User: The target is a WXG100 family type VII secretion target from Clostridium. Where does this 78-residue minibinder sit on it?

Target: MWGEEGTIKFDYDSVQKAYTTMHKIYDEAAKVLEKLVQDSKNAEEKMKGQYRGAYSDKSEDIFKELKKSIENINKLSKKVEETSKDFLKQDMILADLYGKSE

Starting binder: DEEDDDFAFEKIIESLEELIRLMSKAGDVLKELRRRLSSSRREKFLAKIDEDDFEEFFRKLRKLFEELRELAEEEDRH

Predicted complex (target, then binder):
Amino acid sequence: MWGEEGTIKFDYDSVQKAYTTMHKIYDEAAKVLEKLVQDSKNAEEKMKGQYRGAYSDKSEDIFKELKKSIENINKLSKKVEETSKDFLKQDMILADLYGKSE
Amino acid sequence: DEEDDDFAFEKIIESLEELIRLMSKAGDVLKELRRRLSSSRREKFLAKIDEDDFEEFFRKLRKLFEELRELAEEEDRH
């Protein structure tokens, strides 16, 4: 596996853009979900009888699943960011070691 | 009040559609990242990012989209 790694650099800019964009999407999605839950609660207060109970149960299940999926965006963003920073730290350590012979 | 009920459901559907769009955008960002990481170090990077999380994310997106469509159709306002 010799030869190609000496001239090819890891694309840190593309990775940073990716996790930054994912975090922004997570923030936007979290805010939309909060509004959705609030609007759903307001609509539920105007419902009556067994329909209100059925709506409340169904909507709660859907909102739980939405929240999990939105949280997964954030978890993936943080994992991508953490891994990128670990790669960068290793690169900087190696650069210092070899730069000393300058 | 009846007019308020119509607006409340319309707002709910709009917010659900916005969430689907945002989650789809997040999936597109991850797919593009995988394509751009074509260096010899790509495999080490992706091994530290749980690949099951990517596939789980896309599966959940499809299920949520199906559930949102069923909820909207069940209300007869659709």
């Amino acid at each position: 596996m010799w030869g190609e790694e000496g001239t090819i650099k890891f694309d840190y800019d593309s990775v940073q853009k990716a996790y930054t964009t994912m975090h922004k999407i997570y923030d936007e999605a979290a805010k939309v979900l909060e509004k959705l839950v609030q609007d759903s609660k307001n609509a539920e207060e105007k419902m009556k009888g067994q329909y209100r109970g059925a709506y409340s149960d169904k909507s709660e299940d859907i909102f739980k699943e939405l929240k999990k999926s939105i949280e997964n965006i954030n978890k993936l963003s943080k994992k991508v960011e953490e891994t990128s920073k670990d790669f960068l730290k290793q690169d900087m350590i190696l650069a210092d070691l070899y730069g000393k012979s300058e | 009040d009846e007019e308020d009920d119509d607006f409340a459901f319309e707002k709910i559907i709009e917010s659900l559609e916005e969430l689907i769009r945002l989650m789809s955008k997040a999936g597109d960002v991850l797919k593009e990242l995988r394509r751009r990481l074509s260096s010899s170090r790509r495999e080490k990077f992706l091994a530290k990012i749980d690949e099951d999380d990517f596939e789980e994310f896309f599966r959940k997106l499809r299920k949520l989209f199906e559930e949102l469509r069923e909820l909207a159709e069940e209300e007869d306002r659709h």

Model: Its three helices cover a long, mostly helical site, running from target Phe10 and Phe87, past Ile25 and Ile73, to Met47 and Tyr51. All complexes and binding outcomes here are computed predictions, not measurements.

User: What do F45V, E74A and E75L do in the first round?

Model: Predicted affinity holds level, so the starting binder remains the parent sequence, the best so far. Binder Val45 keeps only target Thr83 and Phe87 from the ring's broad patch. Binder Leu75 trades a hydrogen bond to target Tyr51 for Met47 packing, while binder Ala74 meets that tyrosine. These changes may offset one another.

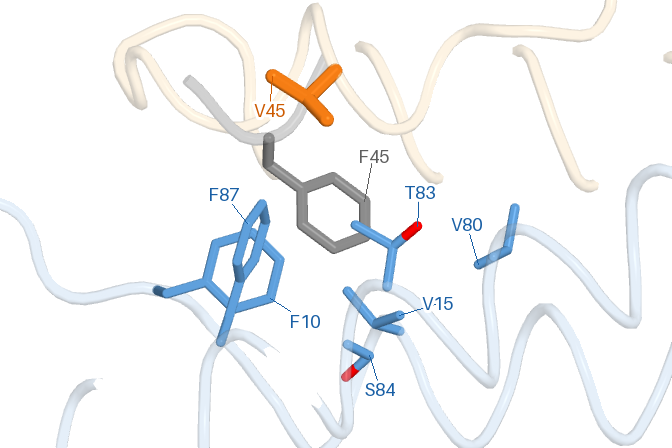
F45V beside target Phe10, Val80 and Phe87, with the old side chain gray, the new orange and target residues blue. The close-ups each come from a single predicted structure, whose polar contacts are dashed; the text follows the consensus of the predictions, so the two can differ.

User: What about E74D?

Model: Predicted affinity is essentially unchanged. Neither acid at this position in the binder's third helix makes a lasting target contact.

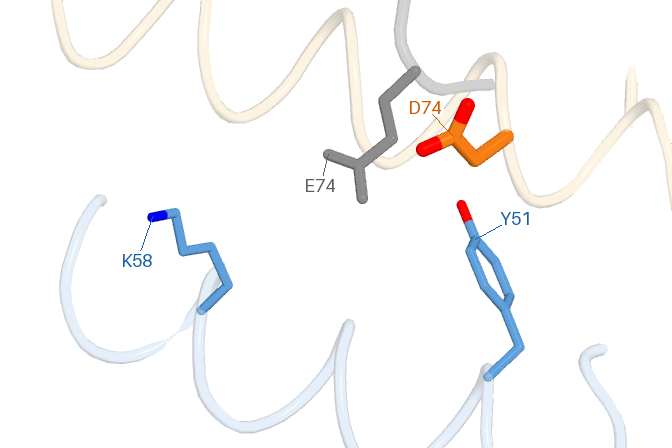
E74D near target Tyr51 and Lys58.

User: And L64N?

Model: There is no clear predicted gain or loss. The polar asparagine meets target Ile62 instead of Glu65, suggesting the leucine contributes little.

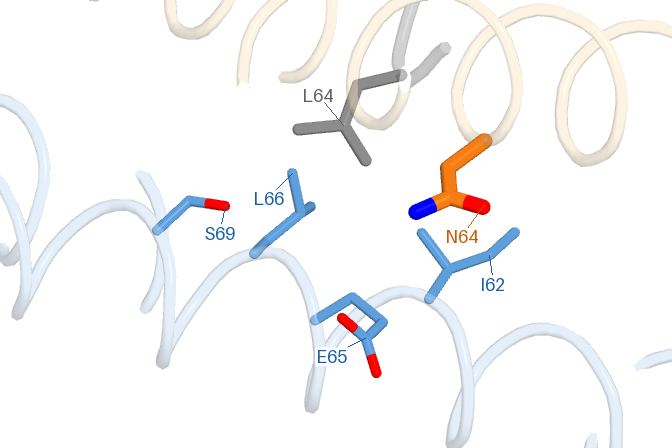
L64N with target Ile62 and Glu65.

User: Does D53G matter?

Model: Predicted affinity stays similar. This binder loop position has no regular target partner, with or without its side chain.

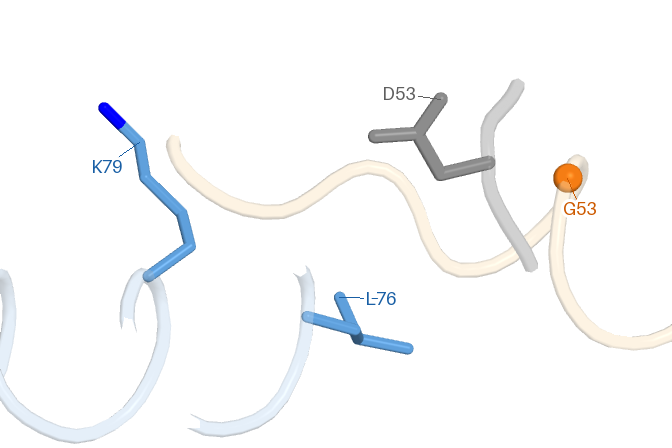
D53G near target Leu76 and Lys79.

User: How does F54I fare?

Model: The prediction is about even. Isoleucine gives up the ring's contact with target Leu76, apparently at little cost. The parent sequence is still the starting binder.

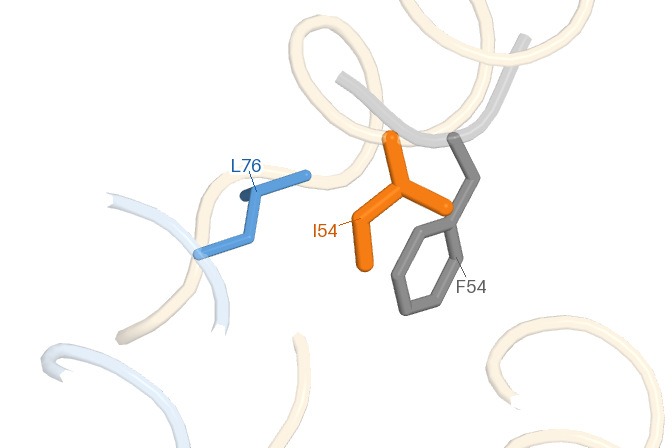
F54I beside target Leu76.

User: What happens with D4E, S39G and L64F?

Model: Predicted affinity increases, and all three edits enter the parent sequence. The longer binder Glu4 forms a salt bridge with target Lys46, which aspartate only grazes. Binder Phe64 lies against target Lys58, Ser59 and Ile62 instead of Glu65, while binder Gly39 sheds only faint loop contacts. The charge pairing and broader packing may both help, but neither is isolated.

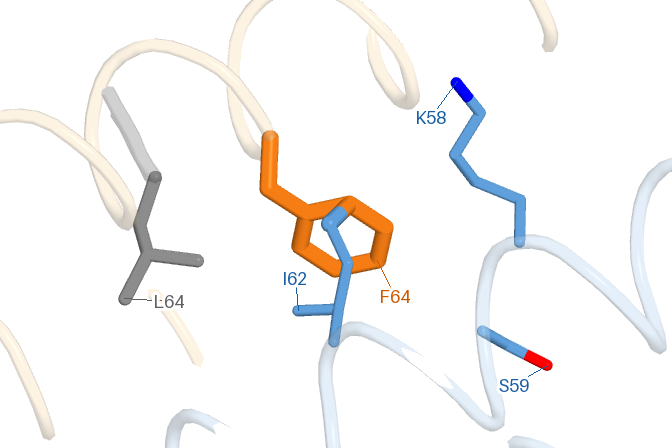
L64F with target Lys58, Ser59 and Ile62, the old binder overlaid on the new pose.

User: And D5E on that parent sequence?

Model: Predicted affinity hardly moves. The longer acid still only brushes target Lys46, and now Met47, without forming a salt bridge.

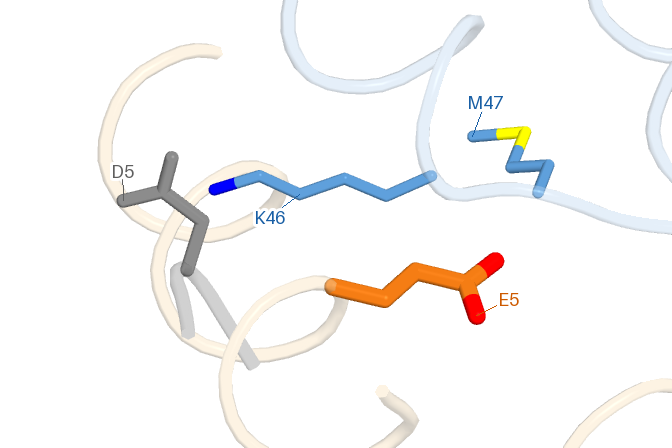
D5E near target Lys46 and Met47, the old binder overlaid on the new pose.

User: What comes of L19F, L33M and F45M?

Model: A large predicted loss. Binder Phe19 keeps target Ala29 and Val32 and adds Leu66, Ser69 and Ile70. However, binder Met33 leaves target Ser14 and Ala18, and binder Met45 retains only target Phe87 from the ring's patch. Crowding at the middle or thinner packing at the end could be responsible.

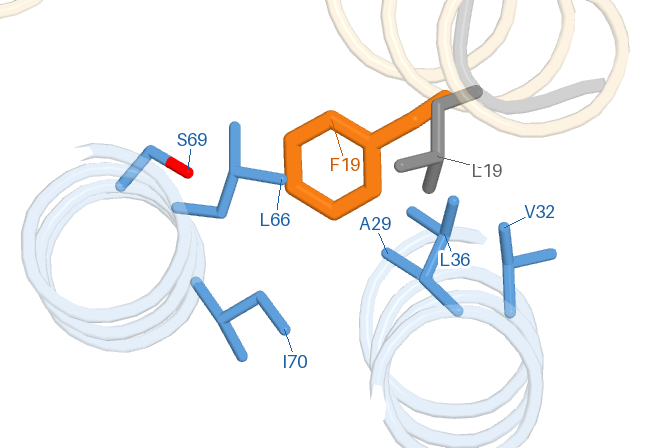
L19F among target Ala29, Val32, Leu66 and Ile70.

User: What does V29Y do alone?

Model: Predicted affinity decreases sharply. Val29, in the binder's first helix, fits against target Ala18, Thr21 and Met22. Tyrosine loses Met22, and binder Phe45 loses target Val15 and Ser84. The ring is probably too bulky for such closely packed helices.

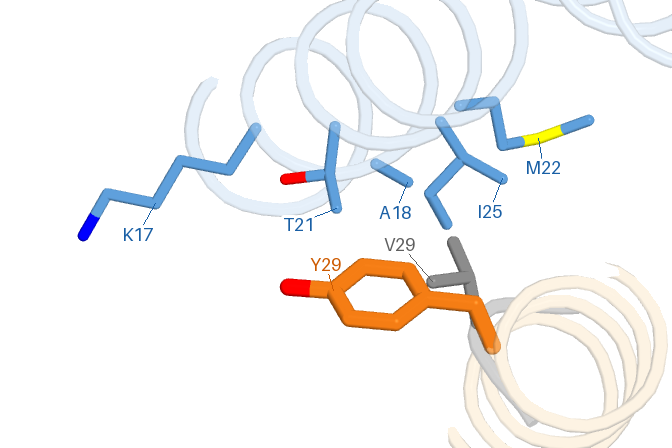
V29Y beside target Ala18, Thr21 and Met22.

User: How about L19Y, I49N and L68Q?

Model: This round brings a predicted loss. Binder Tyr19 hydrogen-bonds to the backbone of target Leu66, and binder Gln68 to target Tyr51. But binder Asn49 abandons the isoleucine's packing against target Leu76 and Val80, and the pose shifts. The new polar bonds may not repay the disturbed hydrophobic fit.

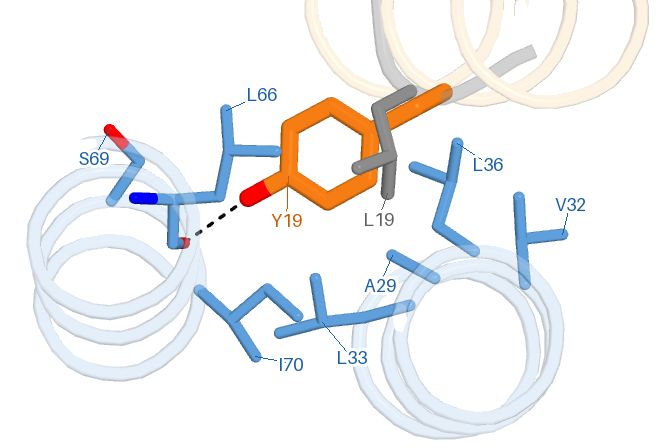
L19Y among target Ala29, Leu66 and Ile70.

User: And A26E, R36I and L71M?

Model: Predicted affinity decreases. Binder Glu26 puts a charge among target Met22, Ile25 and Ile73, where shedding water is probably costly. Binder Met71 keeps target Tyr55 but loses Tyr51, while binder Ile36 settles against target Ser14. No single edit can take the blame.

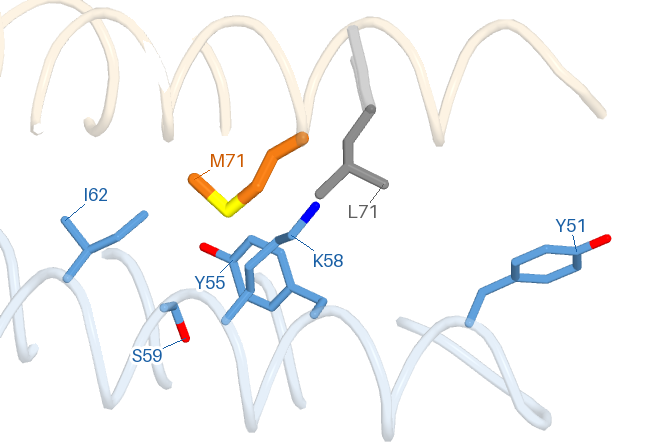
L71M near target Tyr51 and Tyr55.

User: What follows from E4A, R36E and L71R?

Model: Together they give a predicted loss. Binder Ala4 cannot keep the salt bridge to target Lys46. Binder Arg71 leaves target Tyr51 and Tyr55 for Lys58, bringing like charges together. These costs plausibly outweigh binder Glu36's hydrogen bond to target Ser14.

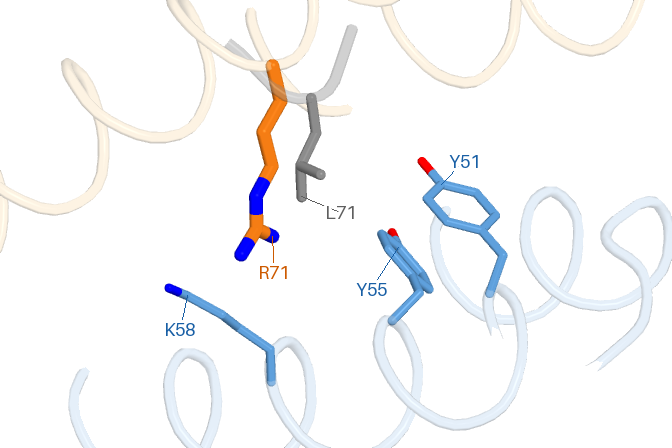
L71R with target Tyr51, Tyr55 and Lys58.

User: What about E4M, K25H and F64H?

Model: Predicted affinity is comparable to the parent sequence's. Binder Met4 swaps the salt bridge for packing against target Met47, binder His25 keeps target Ile25, and binder His64 holds target Ile62 while exchanging Lys58 and Ser59 for Glu65. The new contacts may stand in for the old.

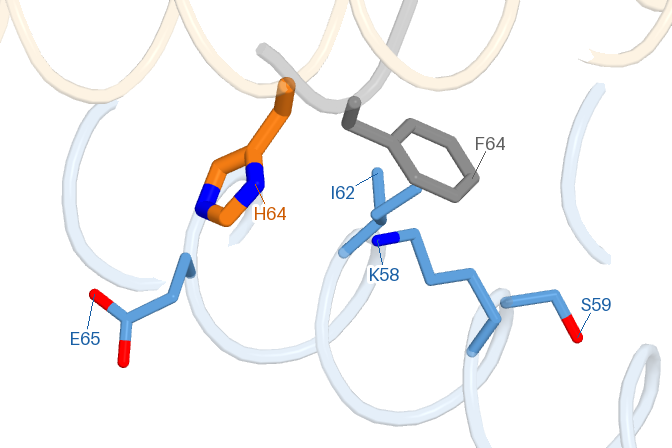
F64H with target Lys58, Ser59, Ile62 and Glu65.

User: Does A26I change things?

Model: The prediction stays level. Isoleucine reaches beyond target Ile25 to Met22 and Ile73, though binder Lys25 loses its target contact. Glutamate meets the same residues in a losing round, which hints that charge is less welcome here than size.

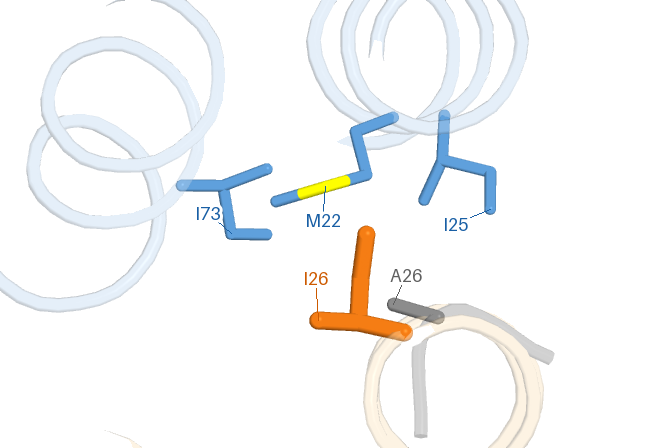
A26I among target Met22, Ile25 and Ile73.

User: And F54W?

Model: Little changes in predicted affinity. Tryptophan keeps target Leu76 but loses Ile73, so the larger ring offers no evident advantage.

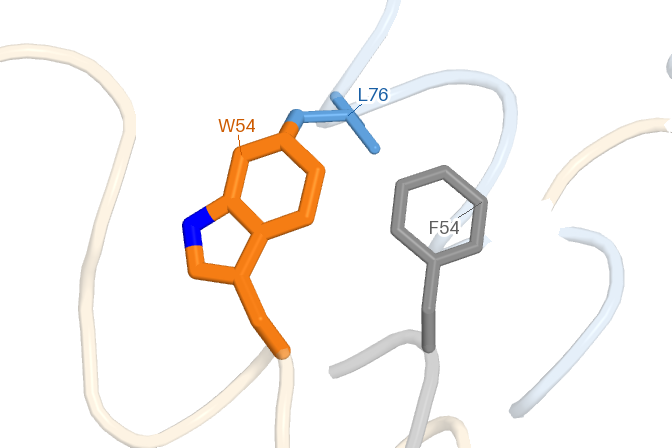
F54W beside target Leu76, the old binder overlaid on the new pose.

User: How does L37A do?

Model: Predicted affinity decreases. This binder loop leucine only skims target Asp11 and Val15, and alanine skims Phe10, so direct contacts explain little. Nearby, binder Arg41 loses target Phe87 and Gln90, suggesting that leucine helps position the second helix.

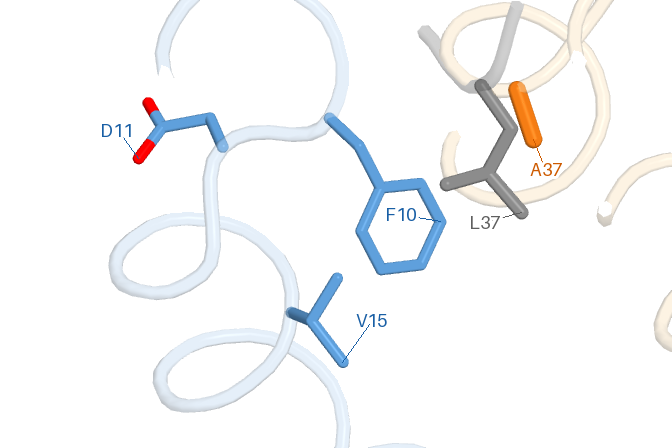
L37A near target Phe10, Asp11 and Val15.

User: What is the result of R41T, F45V and L71M?

Model: A predicted loss. Binder Thr41 forfeits arginine's salt bridge to target Asp91 and hydrogen bonds to Tyr12, Gln90 and the Phe87 backbone. Binder Val45 loses target Val15, Val80 and Ser84, while binder Met71 keeps both target tyrosines. F45V also appears in a neutral round, which casts suspicion on R41T, though the arginine's contacts vanish there too.

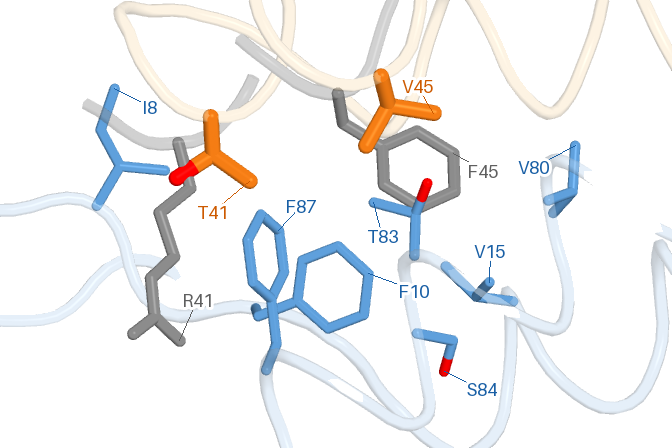
F45V and R41T with target Phe10, Val15, Val80 and Phe87.

User: What does D52P do?

Model: It gives a predicted gain and joins the parent sequence. The aspartate, in the loop before the binder's third helix, has no stable target contact, whereas proline rests against target Asn72 and Leu76. Its ring supplies nonpolar surface and may also stiffen the loop.

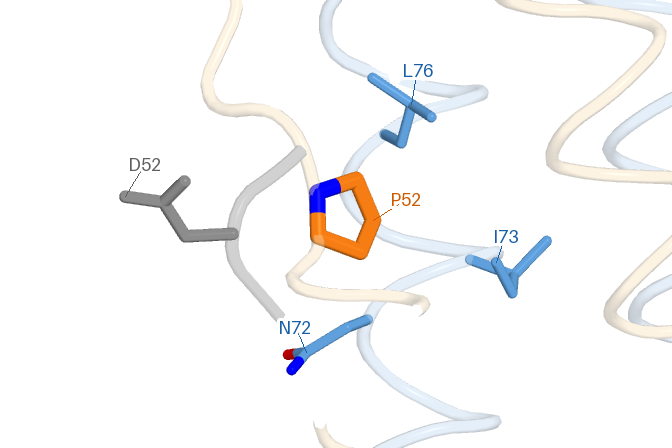
D52P with target Asn72, Ile73 and Leu76, the old binder overlaid on the new pose.

User: And K11F, A26V and R41N?

Model: Predicted affinity decreases. Binder Phe11 still touches target Asp39 but cannot pair with its charge, and binder Asn41 loses target Phe10 and the Asp91 salt bridge. Binder Val26 keeps alanine's partners, so the missing charge pairs are the likelier cause.

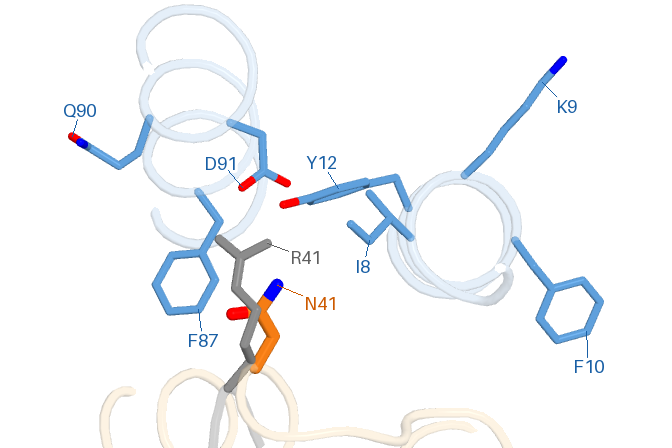
R41N near target Phe10, Phe87 and Asp91.

User: Which design is best overall?

Model: The one carrying D4E, S39G, D52P and L64F, with a large predicted gain over the start.

Final binder: DEEEDDFAFEKIIESLEELIRLMSKAGDVLKELRRRLSGSRREKFLAKIDEPDFEEFFRKLRKFFEELRELAEEEDRH

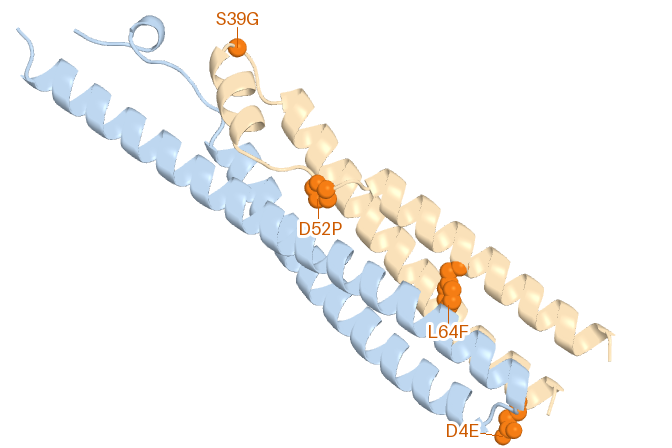
The final complex, with the target pale blue, the binder pale orange and side chains that differ from the start as orange spheres.

User: What does this target want from a binder?

Model: The predictions favor modestly sized hydrophobic side chains along the binder's first helix: Leu19, Ala26, Val29 and Leu33, facing the target stretch from Val15 to Val32. At one end, they favor keeping binder Leu37, Phe45 on the patch around target Val80 and Phe87, and binder Arg41 opposite target Asp91.

Further along, they favor binder Ile49 and Pro52 against target Leu76, with proline the only gain traced to one edit. Rounds with combined edits also support binder Phe64 against target Ile62, binder Leu71 against target Tyr51 and Tyr55, and binder Glu4 and Lys11 near target Lys46 and Asp39, although the Glu4 salt bridge does not persist in the final model.

The clearest things to avoid are tyrosine at binder position 29 and trimming Leu37 to alanine. Aromatic rings at binder position 19, charges at 26 or 71, and short polar residues at 41 or 49 also accompany predicted losses, though always alongside other edits.